Nanobody variants against a Ner winged helix-turn-helix protein

The target was the Ner winged helix-turn-helix DNA-binding domain-containing protein from Hyphomicrobiales.

Target sequence: MHRARIADKAAKLRLDEINRIKARLNVAGLTLLAIDREYGLPRGTAGNTLQQANLAGERAIAAALKTRPHLLWRSRYHPDGQRRAPQPPENYQRPPNMEKRRLESSGTREAA

Starting nanobody, numbered sequentially along the chain: EVQLVESGGRLVRTGGSLRLSCAASGFTSSIKIMGWFRQAPGKEREVVAAINLLIDVPWHADSVKGRFTISRDNAKNTVYLQMNSLKPEDTAVYYCAAQTRWFGPEFDPDYWGQGTQVTVSS

The two are predicted to dock like this:
């Protein structure tokens, strides 16, 4: 119970980060591929960075949005601006789908 | 136009340390990547380290990882190569290089310095 609540909170934090960053990119008229080109990154790097920790992508997205990485990713940076080292292991995987988890939770009465 | 001037190459003993500097001048706002190549006698020129100046992301060749560190001074358009734990095989002419255009993900410089000699003695 306690561990499941902590995991849900962490997943929600990361999903909220993705949504905020996507909204800011949309308002700025920026695409993730354009960020790759502007900052000399391999194709797909900025897009993958929304889902998983990537230092180069984090710095590129923040620069494009004229902000700092720690203001975009609380899950990846301490409040003082230092990047977490090591990153929590979940930051190297896509965050779970909260709707799927809710459906799975309602259907698992028989699971322990 | 961009001009690059290296400095700091000299004779040092095995295990020693040395810092190279490269000052850029001219149309420096166009520079996207700066870095270092080296060429030993009888060998092909090879990339040693580079830094993406737009996002401050460094890269180091495997042969120098843990021993060499590239860095920059934002205010001075200057890039440094800190070389520690030097070995005789590090003996080479070291060239500063700059890239002002993107045409691929690789470091492919269009401006070069004159080179500075580093000699590591036994």
């Amino acid at each position: 119970m306690h561990r499941a609540r902590i995991a849900d909170k962490a997943a929600k934090l990361r999903l909220d980060e993705i949504n905020r960053i996507k909204a800011r990119l949309n308002v700025a008229g920026l695409t993730l591929l354009a960020i790759d080109r502007e900052y000399g990154l391999p194709r797909g790097t900025a897009g993958n960075t929304l889902q998983q920790a990537n230092l180069a992508g984090e710095r590129a997205i923040a620069a494009a949005l004229k902000t700092r990485p720690h203001l975009l990713w609380r899950s990846r940076y301490h409040p003082d601006g230092q990047r977490r080292a090591p990153q929590p292991p979940e930051n190297y995987q896509r965050p779970p789908n909260m709707e799927k988890r809710r459906l799975e939770s309602s259907g698992t009465r028989e699971a322990a | 136009e961009v001009q690059l001037v290296e400095s700091g190459g000299r004779l040092v003993r095995t295990g020693g340390s040395l810092r190279l500097s490269c000052a850029a001048s001219g149309f420096t706002s166009s520079i996207k990547i700066m870095g270092w190549f080296r060429q030993a006698p009888g060998k092909e020129r090879e990339v040693v380290a580079a830094i993406n100046l737009l996002i401050d992301v460094p890269w180091h060749a495997d042969s120098v990882k843990g021993r060499f560190t590239i860095s920059r001074d934002n205010a001075k358009n200057t890039v440094y190569l800190q070389m520690n734990s030097l070995k005789p095989e590090d003996t080479a002419v070291y060239y500063c290089a700059a890239q002002t255009r993107w045409f691929g993900p690789e470091f492919d410089p269009d401006y070069w310095g004159q080179g500075t000699q580093v000699t590591v003695s036994s």

Every structure and effect described here came from computational prediction, not from measurement.

Trial 1. The binder edits I55->M + D56->W, both in CDR2, weakened predicted binding. In the starting design, the first incumbent, I55 nestled against the target's helical residues Y39, A56, R59 and A60, while the backbone of binder D56 hydrogen-bonded to target R59. The variant could not be placed reliably, so its new contacts were unknown.

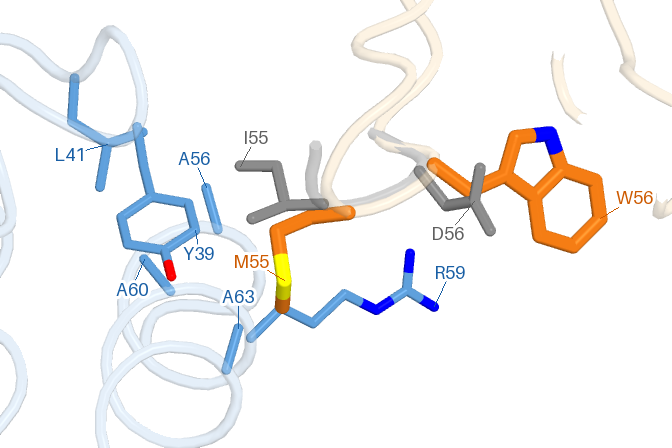
I55->M + D56->W overlaid on the incumbent's pose near target Y39, A56, R59 and A60, with old side chains gray, new ones orange and target residues blue. In every panel, a dashed line is a polar contact in that particular model; the discussion ignores those that don't recur across predictions.

Trial 2. On its own, I55->M was expected to reduce affinity. Methionine kept the position hydrophobic, yet no dependable binding pose emerged. Isoleucine's compact, branched shape may have fitted the patch around target Y39 and the two alanines better than a long, flexible chain.

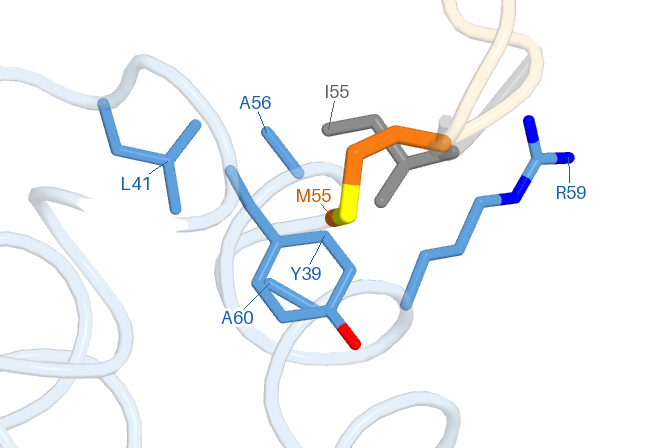
I55->M on the incumbent's pose, beside target Y39, A56, R59 and A60.

Trial 3. With N52->M in CDR2, predicted binding was weaker. The asparagine had hydrogen-bonded to the backbone of target Y39. The variant's placement was uncertain, but methionine has no side-chain amide to make that bond, a plausible reason for the loss.

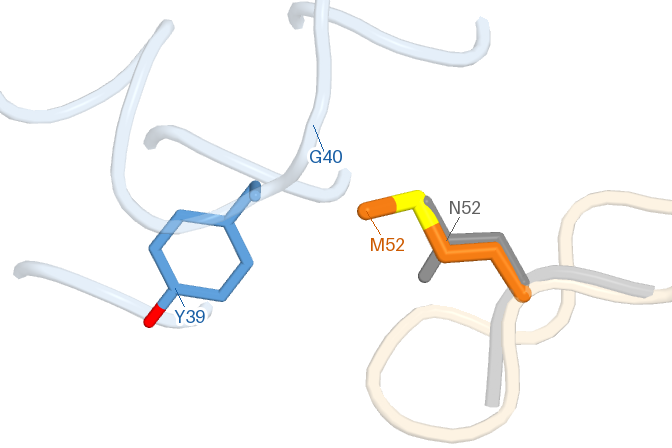
N52->M on the incumbent's pose, next to target Y39 and G40.

Trial 4. The edit I55->S lowered predicted affinity, and the model settled on no clear arrangement. Small, polar serine probably could not cover the surface that isoleucine had occupied across target Y39, A56, R59 and A60.

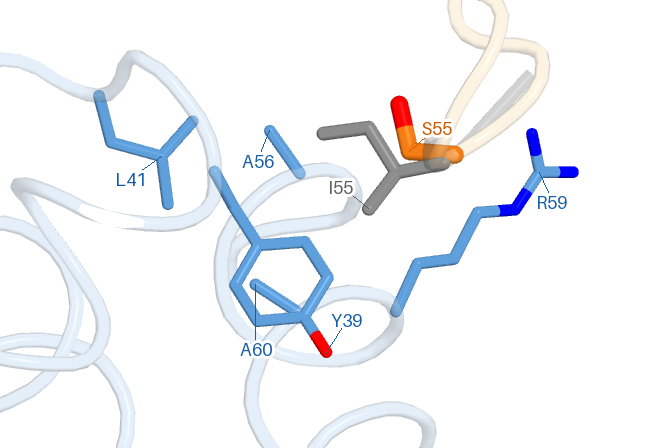
I55->S overlaid on the incumbent, among target Y39, A56, R59 and A60.

Trial 5. Predicted binding was weaker for I55->D + V57->Y. Binder V57, also in CDR2, had rested against target A56, which it shared with I55, and the variant had no trustworthy pose. A charge on a largely nonpolar patch or a ring in valine's place could each have been costly, but the trial did not separate them.

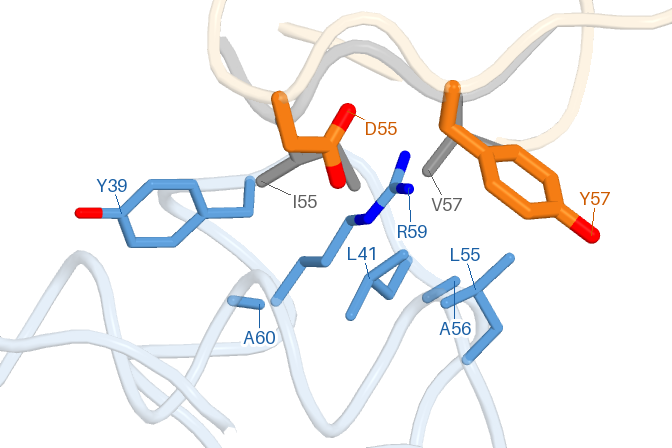
I55->D + V57->Y on the incumbent's pose, near target Y39, A56, R59 and A60.

Trial 6. I55->F was expected to reduce affinity. Where the phenylalanine would sit remained unresolved. Taken with methionine and serine, it suggested that the patch between target Y39 and A60 called for isoleucine's particular size and shape as well as its hydrophobicity.

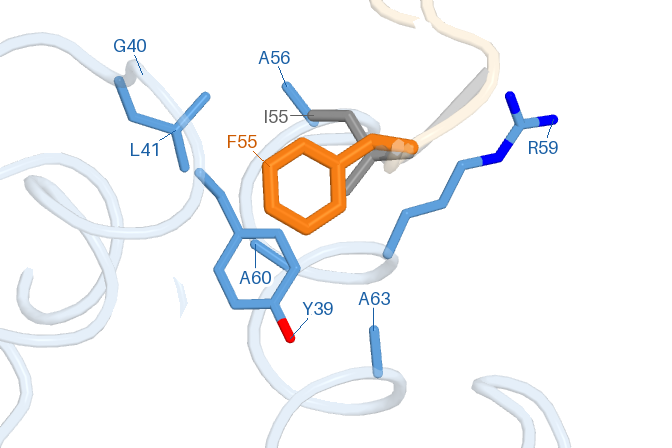
I55->F overlaid on the incumbent, with target Y39, A56, R59 and A60 nearby.

Trial 7. Pairing L54->H + V57->M in CDR2 gave weaker modelled binding. Binder L54 had leaned on target Y39, and V57 on target A56, but neither replacement could be located with confidence. Histidine's polarity or methionine's length may have disturbed this packing.

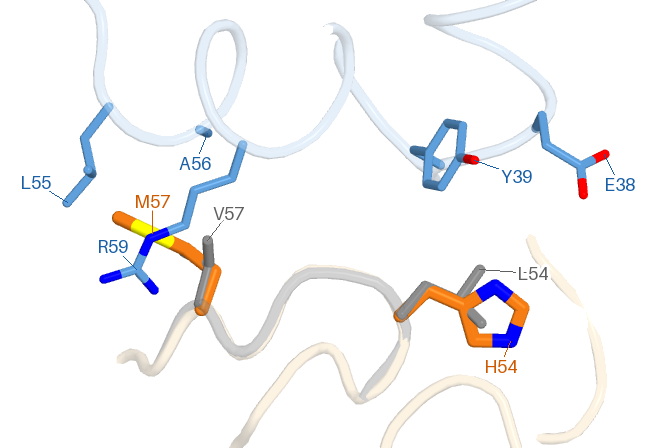
L54->H + V57->M with target E38, Y39, A56 and R59.

Trial 8. For I55->V + V57->K, computed affinity fell, and the binding geometry was uncertain. Valine kept isoleucine's branching with one carbon fewer, while lysine put a long, charged chain at a position that had touched target A56. Either could have loosened the fit.

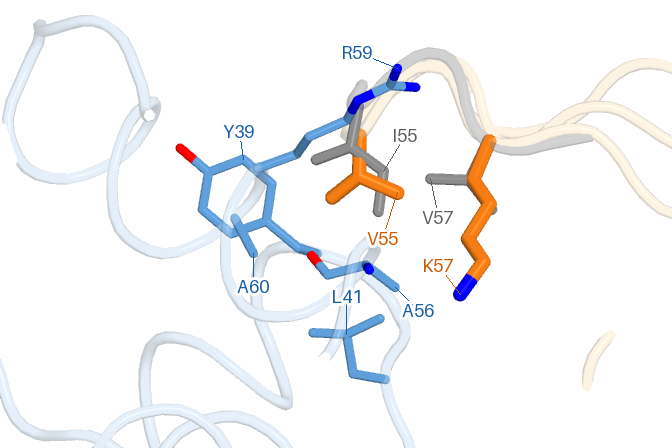
I55->V + V57->K on the incumbent's pose, beside target Y39, A56, R59 and A60.

Trial 9. The combination N52->M + W102->E weakened predicted binding. Binder W102, in CDR3, had lain against target Y39 and G40, and no reliable pose showed what glutamate did there. Because N52->M had been unfavorable alone, glutamate's share was unclear. The starting design remained the incumbent.

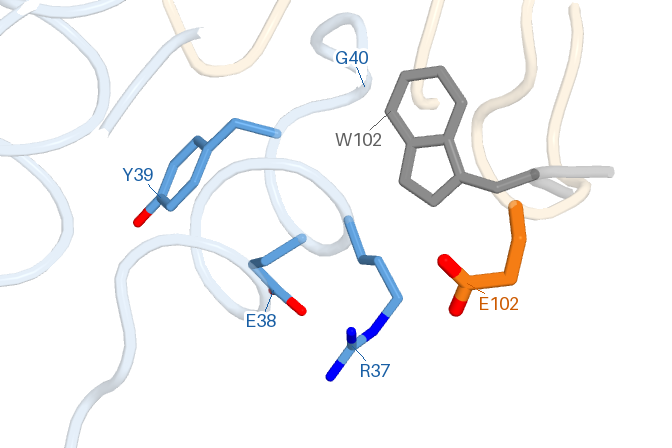
W102->E overlaid on the incumbent, near target R37, E38, Y39 and G40.

Trial 10. With L54->Y + I55->Q, affinity was expected to drop. Two aliphatic side chains that had touched target Y39 gave way to ones bearing polar groups. That may have spoiled the nonpolar cover over its ring, although the modelled complex was too uncertain to show it.

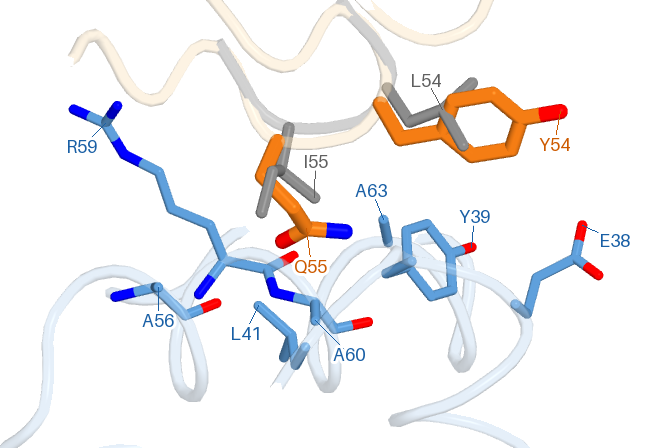
L54->Y + I55->Q on the incumbent's pose, with target E38, Y39, A56, R59 and A60.

Trial 11. W102->F was expected to enhance affinity. Phenylalanine kept tryptophan's contacts with target Y39 and G40 and added E38, while binder I55 gained a hydrogen bond from its backbone to target R59. The smaller ring may have let the nanobody seat more snugly where the target's helix turned into a loop. This variant became the incumbent.

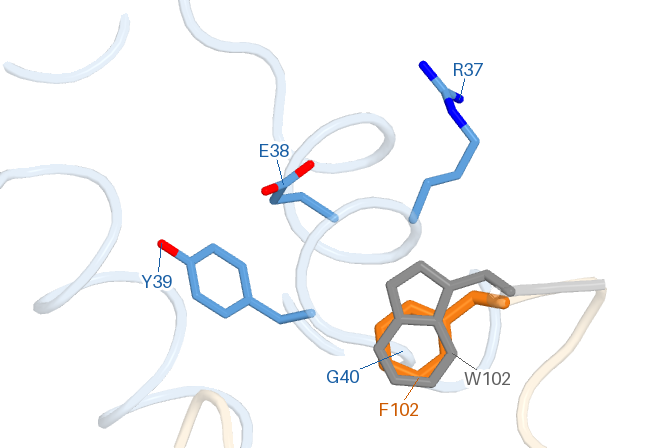
W102->F beside target R37, E38, Y39 and G40.

Trial 12. Predicted binding was far weaker after N52->D + F102->Y, and no credible pose remained. Aspartate lacks the hydrogen-bond donor that asparagine could offer the backbone of target Y39, and tyrosine added a hydroxyl to the ring that had met target E38, Y39 and G40. Either edit, or both, could have been responsible.

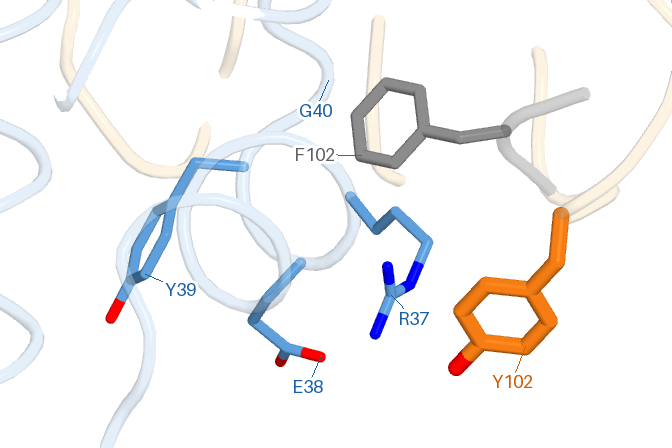
F102->Y on the incumbent's pose, next to target R37, E38, Y39 and G40.

Trial 13. The CDR3 edit P105->L left predicted binding about the same. Proline and leucine both touched P42 in the target's loop, suggesting that either nonpolar side chain could supply this contact. The incumbent kept its proline.

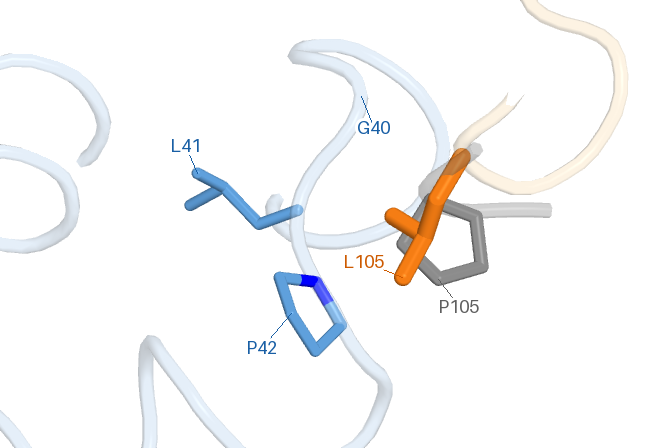
P105->L with target G40, L41 and P42.

Trial 14. F102->L made little difference to expected affinity. Leucine held on to target Y39 and G40 but lost E38, so neither an aromatic ring nor the E38 contact appeared essential. A hydrophobic side chain smaller than tryptophan seemed sufficient, and phenylalanine stayed.

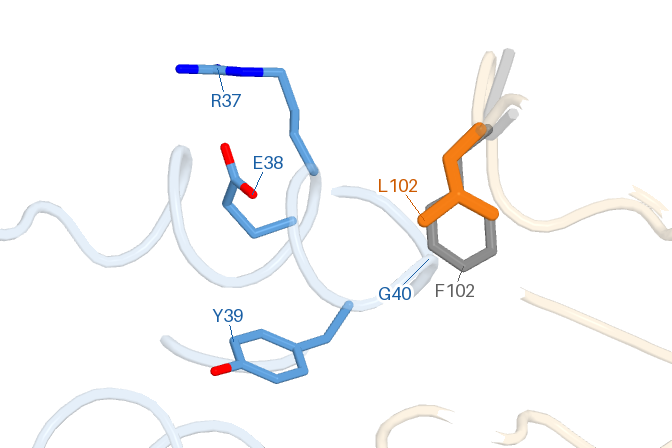
F102->L near target R37, E38, Y39 and G40.

Trial 15. With D56->Q, modelled binding was weaker. The hydrogen bond from this residue's backbone to target R59 survived, so the contacts did not explain the result. One possibility was that aspartate's negative charge had also attracted the arginine.

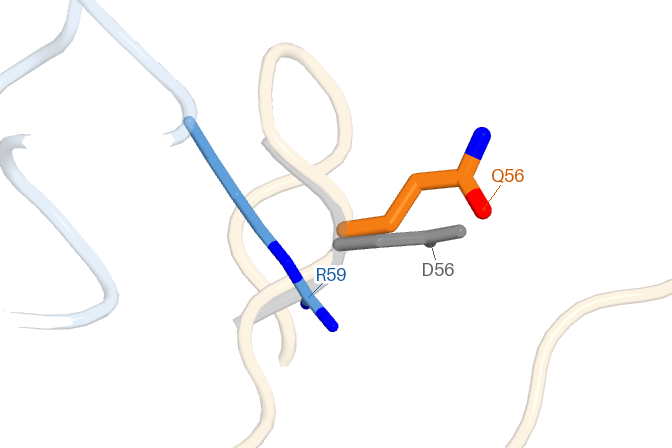
D56->Q beside target R59.

Trial 16. L54->F was expected to reduce affinity sharply. Leucine had pressed against target Y39, whereas the variant found no convincing position on the target. Since this edit came alone, it suggested that a larger, rigid ring suited the position poorly.

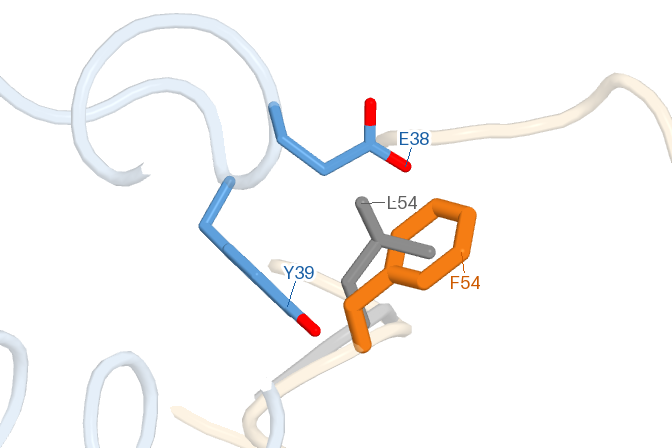
L54->F overlaid on the incumbent, by target E38 and Y39.

Trial 17. The CDR1 edit I31->L strengthened predicted binding. Neither isomer made a consistent contact with the target, so the interface offered no direct explanation, though an effect on the loop's shape was conceivable. L31 joined F102 in the incumbent.

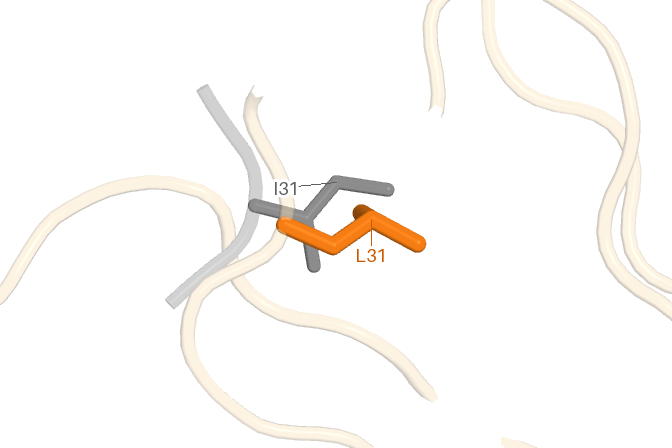
I31->L, with no target residue close enough to be drawn.

Trial 18. Predicted binding was much stronger with I33->R + D108->S. In CDR1, I33 had made no lasting target contact, whereas R33 hydrogen-bonded to the backbone of target G40. In CDR3, neither D108 nor S108 engaged the target steadily. Arginine's reach and hydrogen-bond donors suit an exposed loop backbone, making that bond a plausible contributor, but neither edit was tested alone. Both were carried forward.

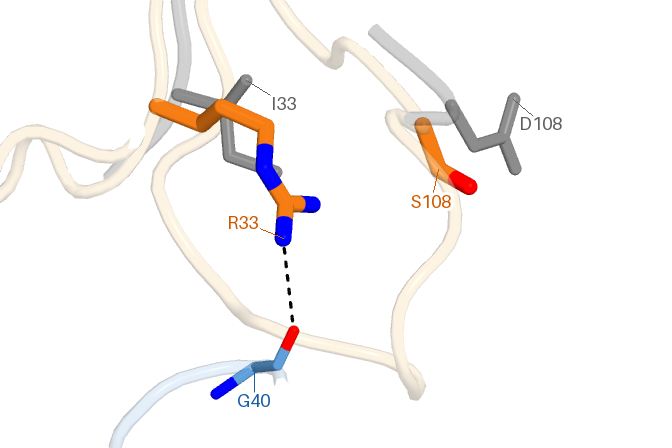
I33->R + D108->S with target G40.

The best design overall was this last incumbent, which carried I31->L + I33->R + W102->F + D108->S. Its interface was modelled with confidence, and its predicted binding was far stronger than that of the start.

Final sequence: EVQLVESGGRLVRTGGSLRLSCAASGFTSSLKRMGWFRQAPGKEREVVAAINLLIDVPWHADSVKGRFTISRDNAKNTVYLQMNSLKPEDTAVYYCAAQTRFFGPEFSPDYWGQGTQVTVSS

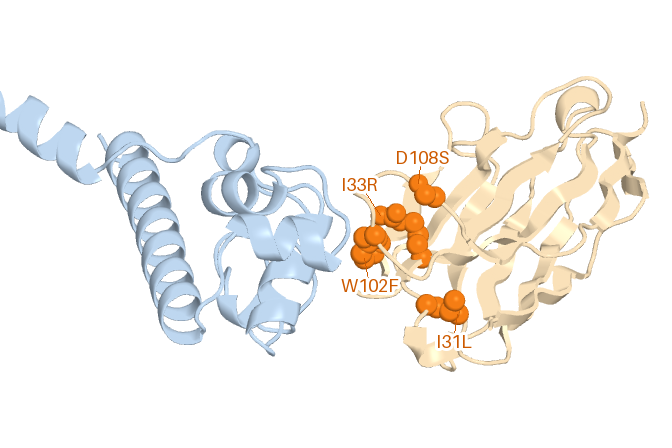
The whole final complex, with the target pale blue, the binder pale orange and the side chains that differ from the start as orange spheres.

The predictions favored a binder that surrounded target Y39 with closely fitted hydrophobic side chains and hydrogen-bonded to the nearby backbone. CDR2 carried most of the interface, with an amide at 52 for the backbone of target Y39, leucine at 54 against that tyrosine, and branched isoleucine at 55 spanning target Y39, A56, R59 and A60. Aspartate was preferred to glutamine at binder position 56, near target R59. Binder V57 covered target A56, though it was never varied alone.

In CDR3, the predictions favored phenylalanine or leucine at 102 and accepted proline or leucine at 105. They also favored leucine at 31, for no evident reason, and the pairing of arginine at 33, reaching target G40, with serine at 108. The clearest things to avoid were methionine at 52, phenylalanine at 54, and a longer, bulkier or small polar side chain at 55.